# Editing an antibody Fv against a bacterial ABM domain

Let us begin with a lysine. It sat on a helix of our target, a bacterial ABM domain-containing protein, and both chains of an antibody Fv converged on it. Every complex here was modelled, and every binding outcome was predicted from those models rather than measured.

The target: MHRIAKIKVDAKQLDVYKSLLNEQMNTAIKVEPGVLSYTAVADKKDATSIIIFEVYASVEAYQSHILTPHFKKYKDAVKDMVLSLELIDTDVVCQAKKENF

The starting design: VH: EVQLVQSGAEVKKPGASVKVSCKASGYTFTNRNMHWVRQAPGQGLEWIGYIDPEKGKTTYRRKFQGRVTMTADTSTSTVYMELSSLRSEDTAVYYCARGNTISGRLGYWGQGTLVTVSS VL: DVQVTQSPSSLSASVGDRVTITCRSSQSLDPLDGPLGLSWYLHKPGKAPQLLIYEAIYQDSGVPDRFSGSGSGTDFTLTISSLQPEDFATYYCQQFSNDLATFGQGTKVEIK

Computed backbone of the complex, before any changes:
């Protein structure tokens, strides 16, 4: 399951948001076998526009992820910092990286 | 601390209009939509609509189309709801509530404004 | 237009009882389509409504742990695991989709 999340963040709370997002993503990778990859980037021309590339092992892995304590903690902490959220389901066209990257 | 402070109670005659204000503080006013919800005596909660204060976009329940107008003044962080052609069944407590576009949750509410419509 | 119907319309219970309230939406809600537009509120006379649960399952800040939400599709449940004296109130579910919100008719919880 490959998904893109587009998040617009309140500029006044951006640094706090990024810290909370980083903690949630690293915890999920460490403790959830079904969370395979996260890449979160910010637009250099607008740091409040964040895009996350998300890879889950299955739909069931995603459904489990959103019920975890660490995701619920993140969700509650950022609820007044997130201005908009768009989730885009995707099909893989290509997924390539160097062996030791 | 998010606060929503509404204007005071109103008494109106049928056919008149009422304009209720909701002044917001404790957050960036243009970051969230403002919803209006009413409760008539002995009735449940009834959603009226919302305004996006940044763009001025409004969405109203069909029942209120043509009678309700919501506006926002970003210089005072205030939303207004005007209801025209008042009837006795419009007697209710009117609440403003801060929502979002993600799930429509109404996490912060004003204290309510009683509007009484009587002859 | 989406309709939401609560059950029961009222109930009587004792302090310490487990209470369940159901909400049925005329439109199926799928968590894979994004955050569920389903919220639960507590309302006492003379006070503004209070958000309890958002996106069907998340407690709002400061809401006691005895309140939990569950469900997907058309059927949603608010559970109060051990009813307290301050929980005597009317409870509403609220659906949000296509920029429109709808409240259920309410469930009045009375202390026996």
């Amino acid at each position: 399951m490959h998904r893109i999340a587009k998040i617009k963040v309140d500029a006044k709370q951006l640094d706090v948001y990024k810290s909370l997002l980083n903690e949630q993503m690293n915890t999920a990778i460490k403790v959830e076998p079904g969370v395979l990859s996260y890449t979160a980037v910010a637009d250099k021309k607008d740091a409040t526009s964040i895009i996350i590339f998300e890879v889950y092992a299955s739909v069931e892995a995603y459904q489990s992820h959103i019920l975890t304590p660490h995701f619920k903690k993140y969700k509650d902490a950022v609820k007044d910092m997130v201005l908009s959220l768009e989730l885009i389901d995707t099909d893989v066209v290509c997924q390539a990286k160097k062996e030791n990257f | 601390e998010v606060q929503l402070v509404q204007s005071g109670a109103e008494v109106k005659k049928p056919g008149a209009s009422v304009k209720v204000s909701c002044k917001a503080s404790g957050y960036t006013f243009t970051n969230r939509n403002m919803h209006w919800v009413r409760q008539a005596p002995g009735q449940g909660l009834e959603w009226i609509g919302y305004i996006d204060p940044e763009k001025g976009k409004t969405t109203y329940r069909r029942k209120f189309q043509g009678r309700v107008t919501m506006t926002a003044d970003t210089s005072t962080s205030t939303v207004y709801m005007e209801l025209s052609s008042l009837r006795s069944e419009d007697t209710a407590v009117y609440y403003c509530a801060r929502g979002n576009t993600i799930s429509g949750r109404l996490g912060y509410w004003g204290q309510g404004t009683l509007v009484t419509v009587s002859s | 237009d989406v309709q939401v119907t609560q059950s029961p319309s009222s109930l009587s219970a004792s302090v310490g009882d487990r209470v369940t309230i159901t909400c049925r939406s005329s439109q199926s809600l799928d968590p894979l389509d994004g955050p569920l537009g389903l919220s639960w509120y507590l309302h006492k006379p003379g006070k503004a409504p209070q958000l309890l649960i958002y996106e069907a399952i998340y407690q709002d800040s400061g809401v006691p742990d005895r309140f939990s939400g569950s469900g997907s599709g058309t059927d949603f449940t608010l559970t109060i695991s051990s009813l307290q004296p301050e929980d005597f109130a009317t409870y509403y579910c609220q659906q949000f989709s296509n920029d429109l919100a709808t409240f259920g008719q309410g469930t009045k919880v009375e202390i026996k």

Numbering runs sequentially along each chain. Binder residues always carry VH or VL, and residues without a chain label belong to the target.

Our lysine was K79. Its helical neighbours included F71, K75, D76 and D80, and beyond them lay a strand bearing L83, S84, L85, L87 and D89. Broadly, CDR-L2 faced the helices, while CDR-H3 reached from K79 and D80 onto the strand. At each step, a script edited the best design so far, which we will call the baseline.

## Step 1: VH R32->K + VH I102->H

VH R32, in CDR-H1, hydrogen-bonded to the backbone of K79 and V82. VH I102, in CDR-H3, rested against V82, S84 and L85. Carrying both edits, the binder was about unchanged in predicted binding, so the baseline stayed.

VH K32 kept only the bond to V82. VH H102 left V82 but stayed against S84 and L85, adding a hydrogen bond to the L85 backbone. Contacts also came and went elsewhere, and the gains and losses may have cancelled.

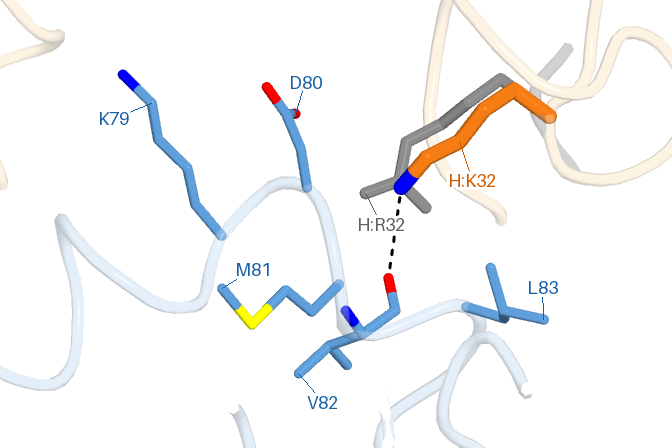
VH R32->K beside target K79, D80, V82 and L83, with the old side chain gray, the new one orange and the target's residues blue. These views use one predicted model apiece and draw its polar contacts as dashes; only those that persist from model to model count as bonds in the text.

## Step 2: VL E55->Q + VL Y58->E

Now to CDR-L2. VL E55 formed a salt bridge with K75, while VL Y58 lay against F71, K72 and K75 and hydrogen-bonded to the I66 backbone. Adding these edits was expected to make binding far weaker.

The variant could not be placed reliably on the target. Removing a charge pair and an aromatic ring together probably undermined the hold around K75, though we cannot divide the blame.

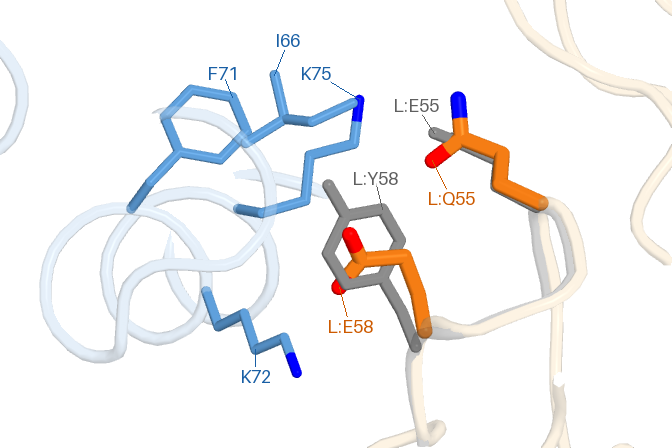
VL Y58->E + VL E55->Q, laid onto the baseline's pose, near target I66, F71, K72 and K75.

## Step 3: VL G34->L + VL Y54->D

VL G34, in CDR-L1, only grazed L87. The framework residue VL Y54 leaned on K75 and K79. This pair was likely a setback.

VL L34 made no more of L87 than glycine had, and VL D54 found no lasting partner. VH R105 and VH Y108 lost their hydrogen bonds to the target, although VH R32 gained one to the D80 backbone. You might expect an acid to suit two lysines, but lysine also has a long hydrocarbon stem, which a ring may cover better than a short aspartate.

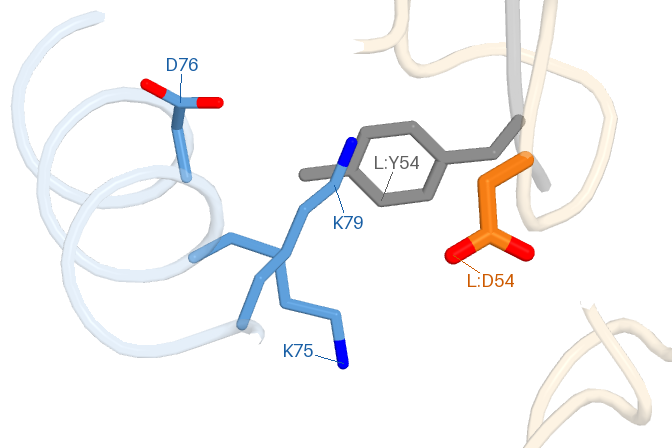
VL Y54->D beside target K75, D76 and K79.

## Step 4: VL Y58->K + VL S61->N

VL Y58 covered the patch around F71, and VL S61, also in CDR-L2, hydrogen-bonded to D76 and K79. What these edits produced was far weaker predicted binding.

No dependable pose emerged. A lysine facing K72 and K75 would plausibly be repelled, and asparagine may not have fitted where serine did.

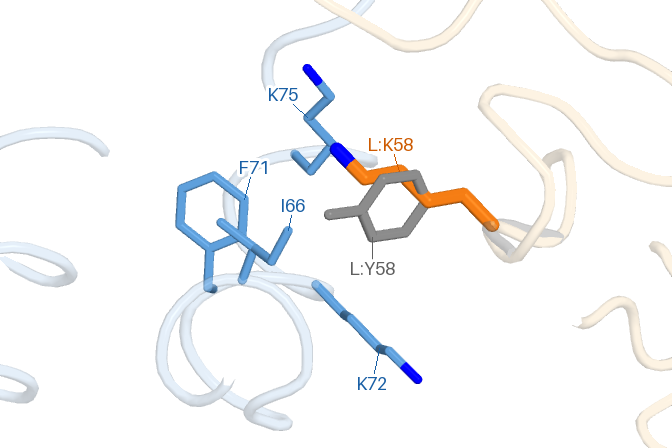
VL Y58->K, laid onto the baseline's pose, near target I66, F71, K72 and K75.

## Step 5: VH R98->S + VL Y58->R

VH R98, in CDR-H3, made a salt bridge with D80, and VL Y58 still lay across F71, K72 and K75. Carrying these edits, the binder was severely impaired in modelled binding.

Again the placement was too uncertain to read contacts from. Serine cannot supply a salt bridge, and arginine would bring positive charge toward the target's lysines, so either edit could have hurt.

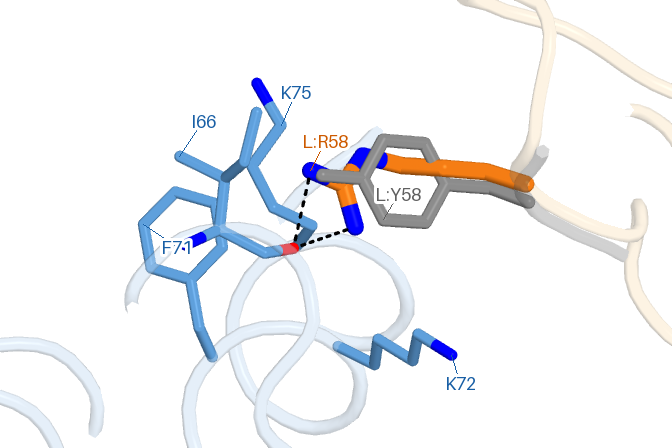
VL Y58->R with target I66, F71, K72 and K75.

## Step 6: VH R98->Q + VL E55->D

Both old residues formed salt bridges, VH R98 with D80 and VL E55 with K75. Adding these edits was predicted to make binding weaker.

VL D55 kept its bridge, but VH Q98 had no stable contact, and VL D33 ended up near the similarly charged D89. The lost bridge to D80 was the natural suspect, although this step did not isolate it.

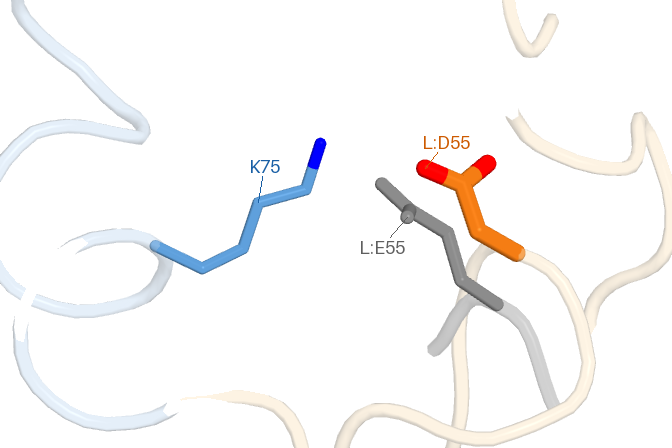
VL E55->D beside target K75.

## Step 7: VL Y54->A + VL Y58->E

These tyrosines shared K75, with VL Y54 also touching K79 and VL Y58 reaching I66, F71 and K72. Replacing both was likely a major setback.

The model settled on no trustworthy arrangement. Presumably a methyl group and a carboxylate could not replace the broad surface that the rings had laid over the helices.

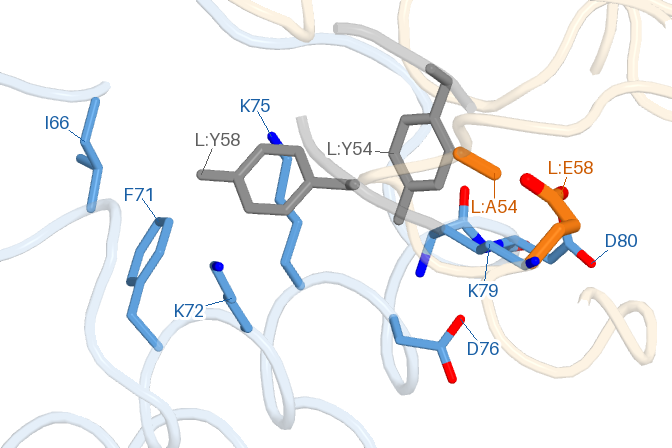
VL Y58->E + VL Y54->A, laid onto the baseline's pose, near target I66, F71, K72, K75 and K79.

## Step 8: VH R32->H

Back in CDR-H1, VH R32 donated hydrogen bonds to the backbone of K79 and V82. What this edit produced was tighter predicted binding, and it entered the baseline.

Yet VH H32 merely brushed D80, so the contacts did not explain the gain. Perhaps a compact, mostly neutral ring was easier to accommodate near K79 than a long, positive side chain.

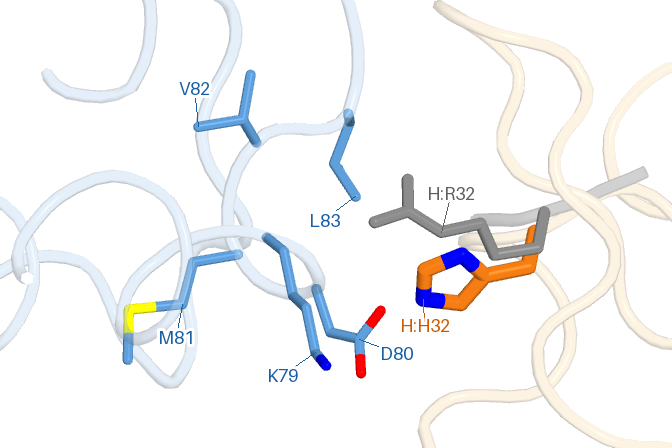
VH R32->H beside target K79, D80, V82 and L83.

## Step 9: VH T101->P + VH I102->V

In the new baseline's CDR-H3, VH T101 hydrogen-bonded to the L83 backbone, and VH I102 sat against V82, S84 and L85. Carrying these edits, the binder was improved in computed binding, and both were kept.

VH P101 nestled against L83, and VH V102 retained the isoleucine's partners. VH N100 gained a hydrogen bond to the K79 backbone and VH R105 settled against K79, while VH Y108 lost its bond to D80. Proline may have stiffened the loop in a useful shape, but neither edit can take the credit alone.

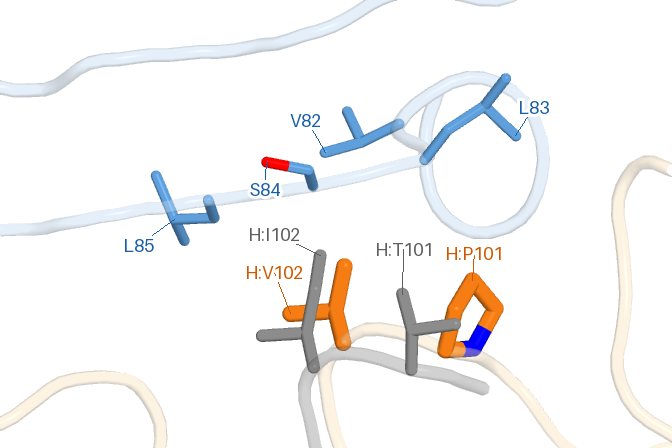
VH I102->V + VH T101->P along target V82, L83, S84 and L85.

## Step 10: VH V102->W + VL L32->D

VH V102 touched V82, S84 and L85, while VL L32, in CDR-L1, now only skimmed R3 and D89. Adding these edits was expected to weaken binding.

VH W102 lost V82, and VL D32 held on to nothing. VH N100, VH P101 and VL P35 lost contacts with K79, L83 and L85 respectively, though the VL S61 backbone gained a bond to D76. The bulky tryptophan may have pushed its neighbours off the target, and an acid near D89 may have added to the cost.

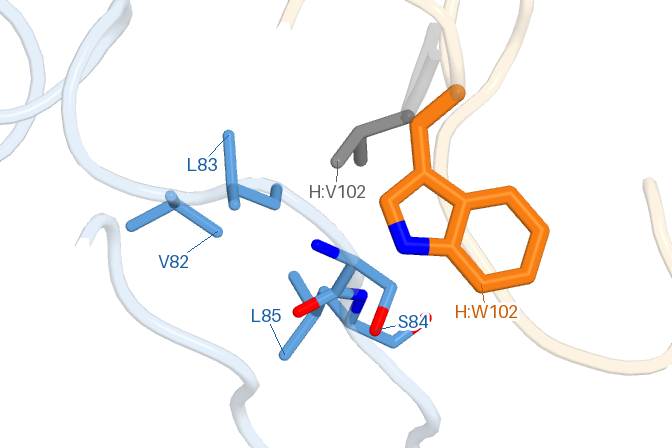
VH V102->W along target V82, L83, S84 and L85.

## Step 11: VL L32->Y + VL S61->Y

VL L32 lay at the fringe of R3 and D89, whereas VL S61 hydrogen-bonded to D76 and K79. Putting tyrosine at both was likely a setback.

VL Y32 spread across M1, R3, V59 and D89, but VL Y61 hardly engaged the serine's partners. VH R105 and VL Y54 stopped pressing against K79, and VH T28 lost a hydrogen bond to K12. The disruption around K79 apparently outweighed any benefit from the new surface.

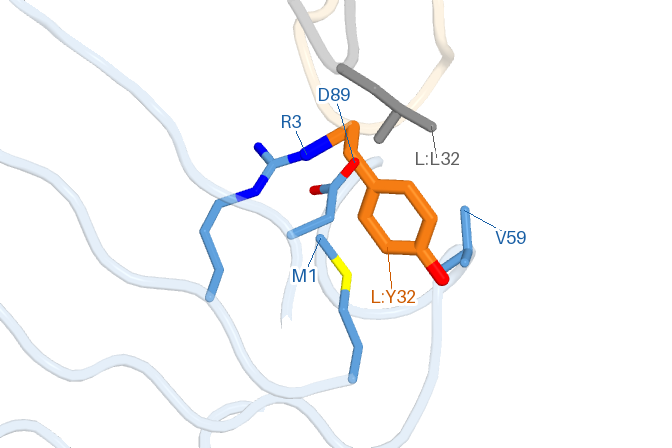
VL L32->Y among target M1, R3, V59 and D89.

## Step 12: VL Y58->D

In this baseline, VL Y58 rested on F71, K72 and K75. What the aspartate produced was weaker predicted binding.

VL D58 stayed against K75 and even formed a salt bridge with it, but gave up F71 and K72. Because this edit came alone, it was our clearest sign that the ring's coverage was worth more here than an extra charge pair.

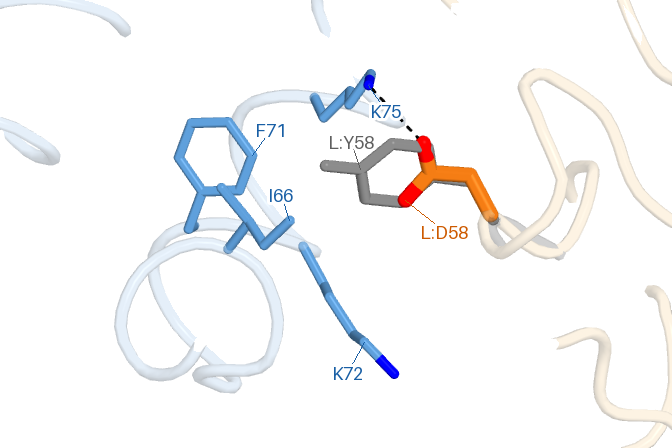
VL Y58->D with target I66, F71, K72 and K75.

## Step 13: VL E55->R

VL E55 still held its salt bridge with K75. Carrying arginine there, the binder was greatly impaired in predicted binding.

VL R55 placed positive charge beside K75, and VL Y58 came away from F71. Turning attraction into repulsion probably unsettled the neighbouring ring as well.

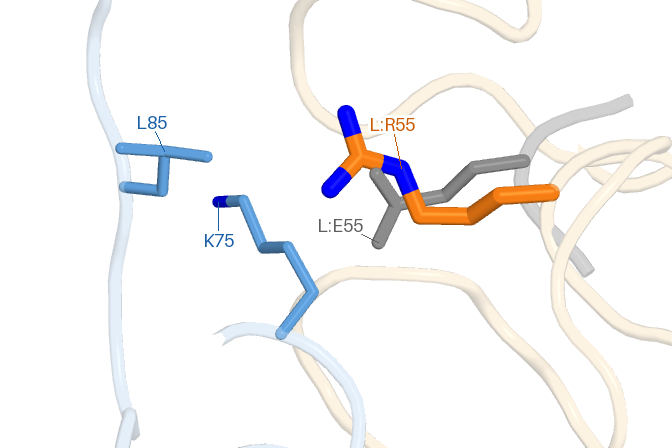
VL E55->R with target K75 and L85.

## Step 14: VH R105->K + VL G34->A

VH R105, in CDR-H3, lay along K79, hydrogen-bonded to its backbone and formed a salt bridge with D80. VL G34 scarcely reached L87. Adding these edits was predicted to make binding weaker.

VL A34 remained just as marginal. VH K105 lost all the arginine's interactions and left a positive charge near K79. Arginine's flat guanidinium group can bond in several directions at once, which lysine's amine probably could not reproduce.

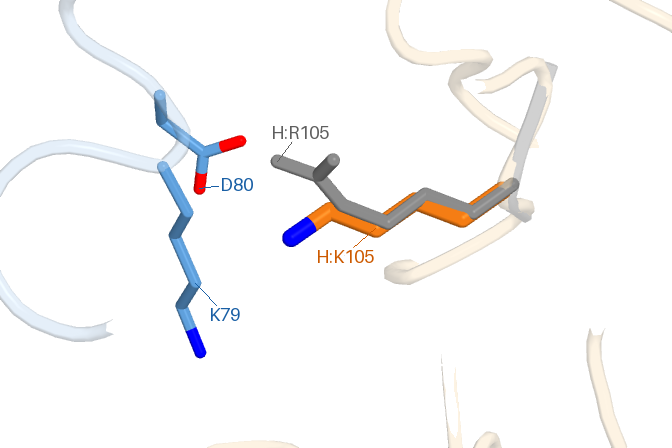
VH R105->K beside target K79 and D80.

## Step 15: VL L32->S + VL P35->K

In CDR-L1, VL L32 made only glancing contact with R3 and D89, and VL P35 rested on L85. This pair was likely an improvement, and both edits were kept.

VL S32 hydrogen-bonded to D89. VL K35 had no consistent partner, but VL L36 took over against L85. A small hydroxyl may have suited D89, and removing the proline may have let the loop resettle, though their contributions were not separated. VL Y58 lost its contact with K72.

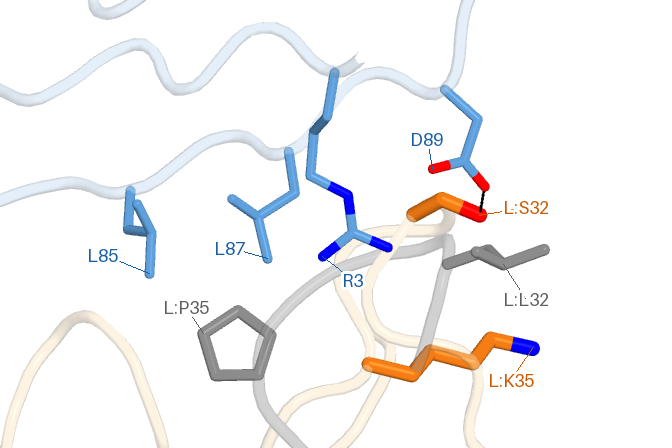
VL L32->S + VL P35->K near target R3, L85, L87 and D89.

## The resulting design

The best design carried VH R32->H + VH T101->P + VH I102->V + VL L32->S + VL P35->K. It was predicted to bind far better than the start, with a confidently modelled interface.

Its sequence: VH: EVQLVQSGAEVKKPGASVKVSCKASGYTFTNHNMHWVRQAPGQGLEWIGYIDPEKGKTTYRRKFQGRVTMTADTSTSTVYMELSSLRSEDTAVYYCARGNPVSGRLGYWGQGTLVTVSS VL: DVQVTQSPSSLSASVGDRVTITCRSSQSLDPSDGKLGLSWYLHKPGKAPQLLIYEAIYQDSGVPDRFSGSGSGTDFTLTISSLQPEDFATYYCQQFSNDLATFGQGTKVEIK

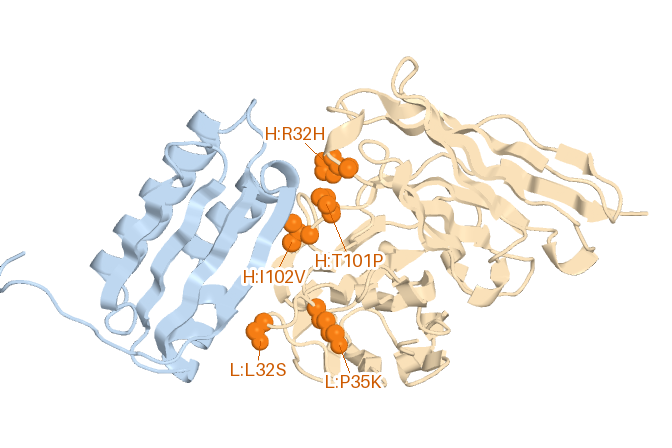
The whole final complex, with the target pale blue, the binder pale orange and the side chains that differ from the start as orange spheres.

## What this target wanted from a binder

On the helices, the predictions favored an aromatic ring at VL 58 against F71 and K75, and an acid at VL 55 paired with K75. Single edits supported both. Around K79 and D80, paired edits suggested keeping VL Y54, the small hydroxyl of VL S61, and the arginines VH R98 and VH R105. VL D60 also bridged to K79, but was never varied.

Elsewhere, the predictions favored compact residues: histidine at VH 32 beside D80, proline and valine together at VH 101 and VH 102 along the strand, and serine at VL 32 facing D89, tested only alongside VL K35.

They argued against trading the contacting VL tyrosines for charged or tiny side chains, placing a positive charge against K75, and treating lysine as a substitute for VH R105. Large rings at VH 102 or VL 61 also appeared in designs predicted to bind more weakly. Above all, they favored keeping intact the rings, acids and hydrogen bonds that surrounded K75 and K79.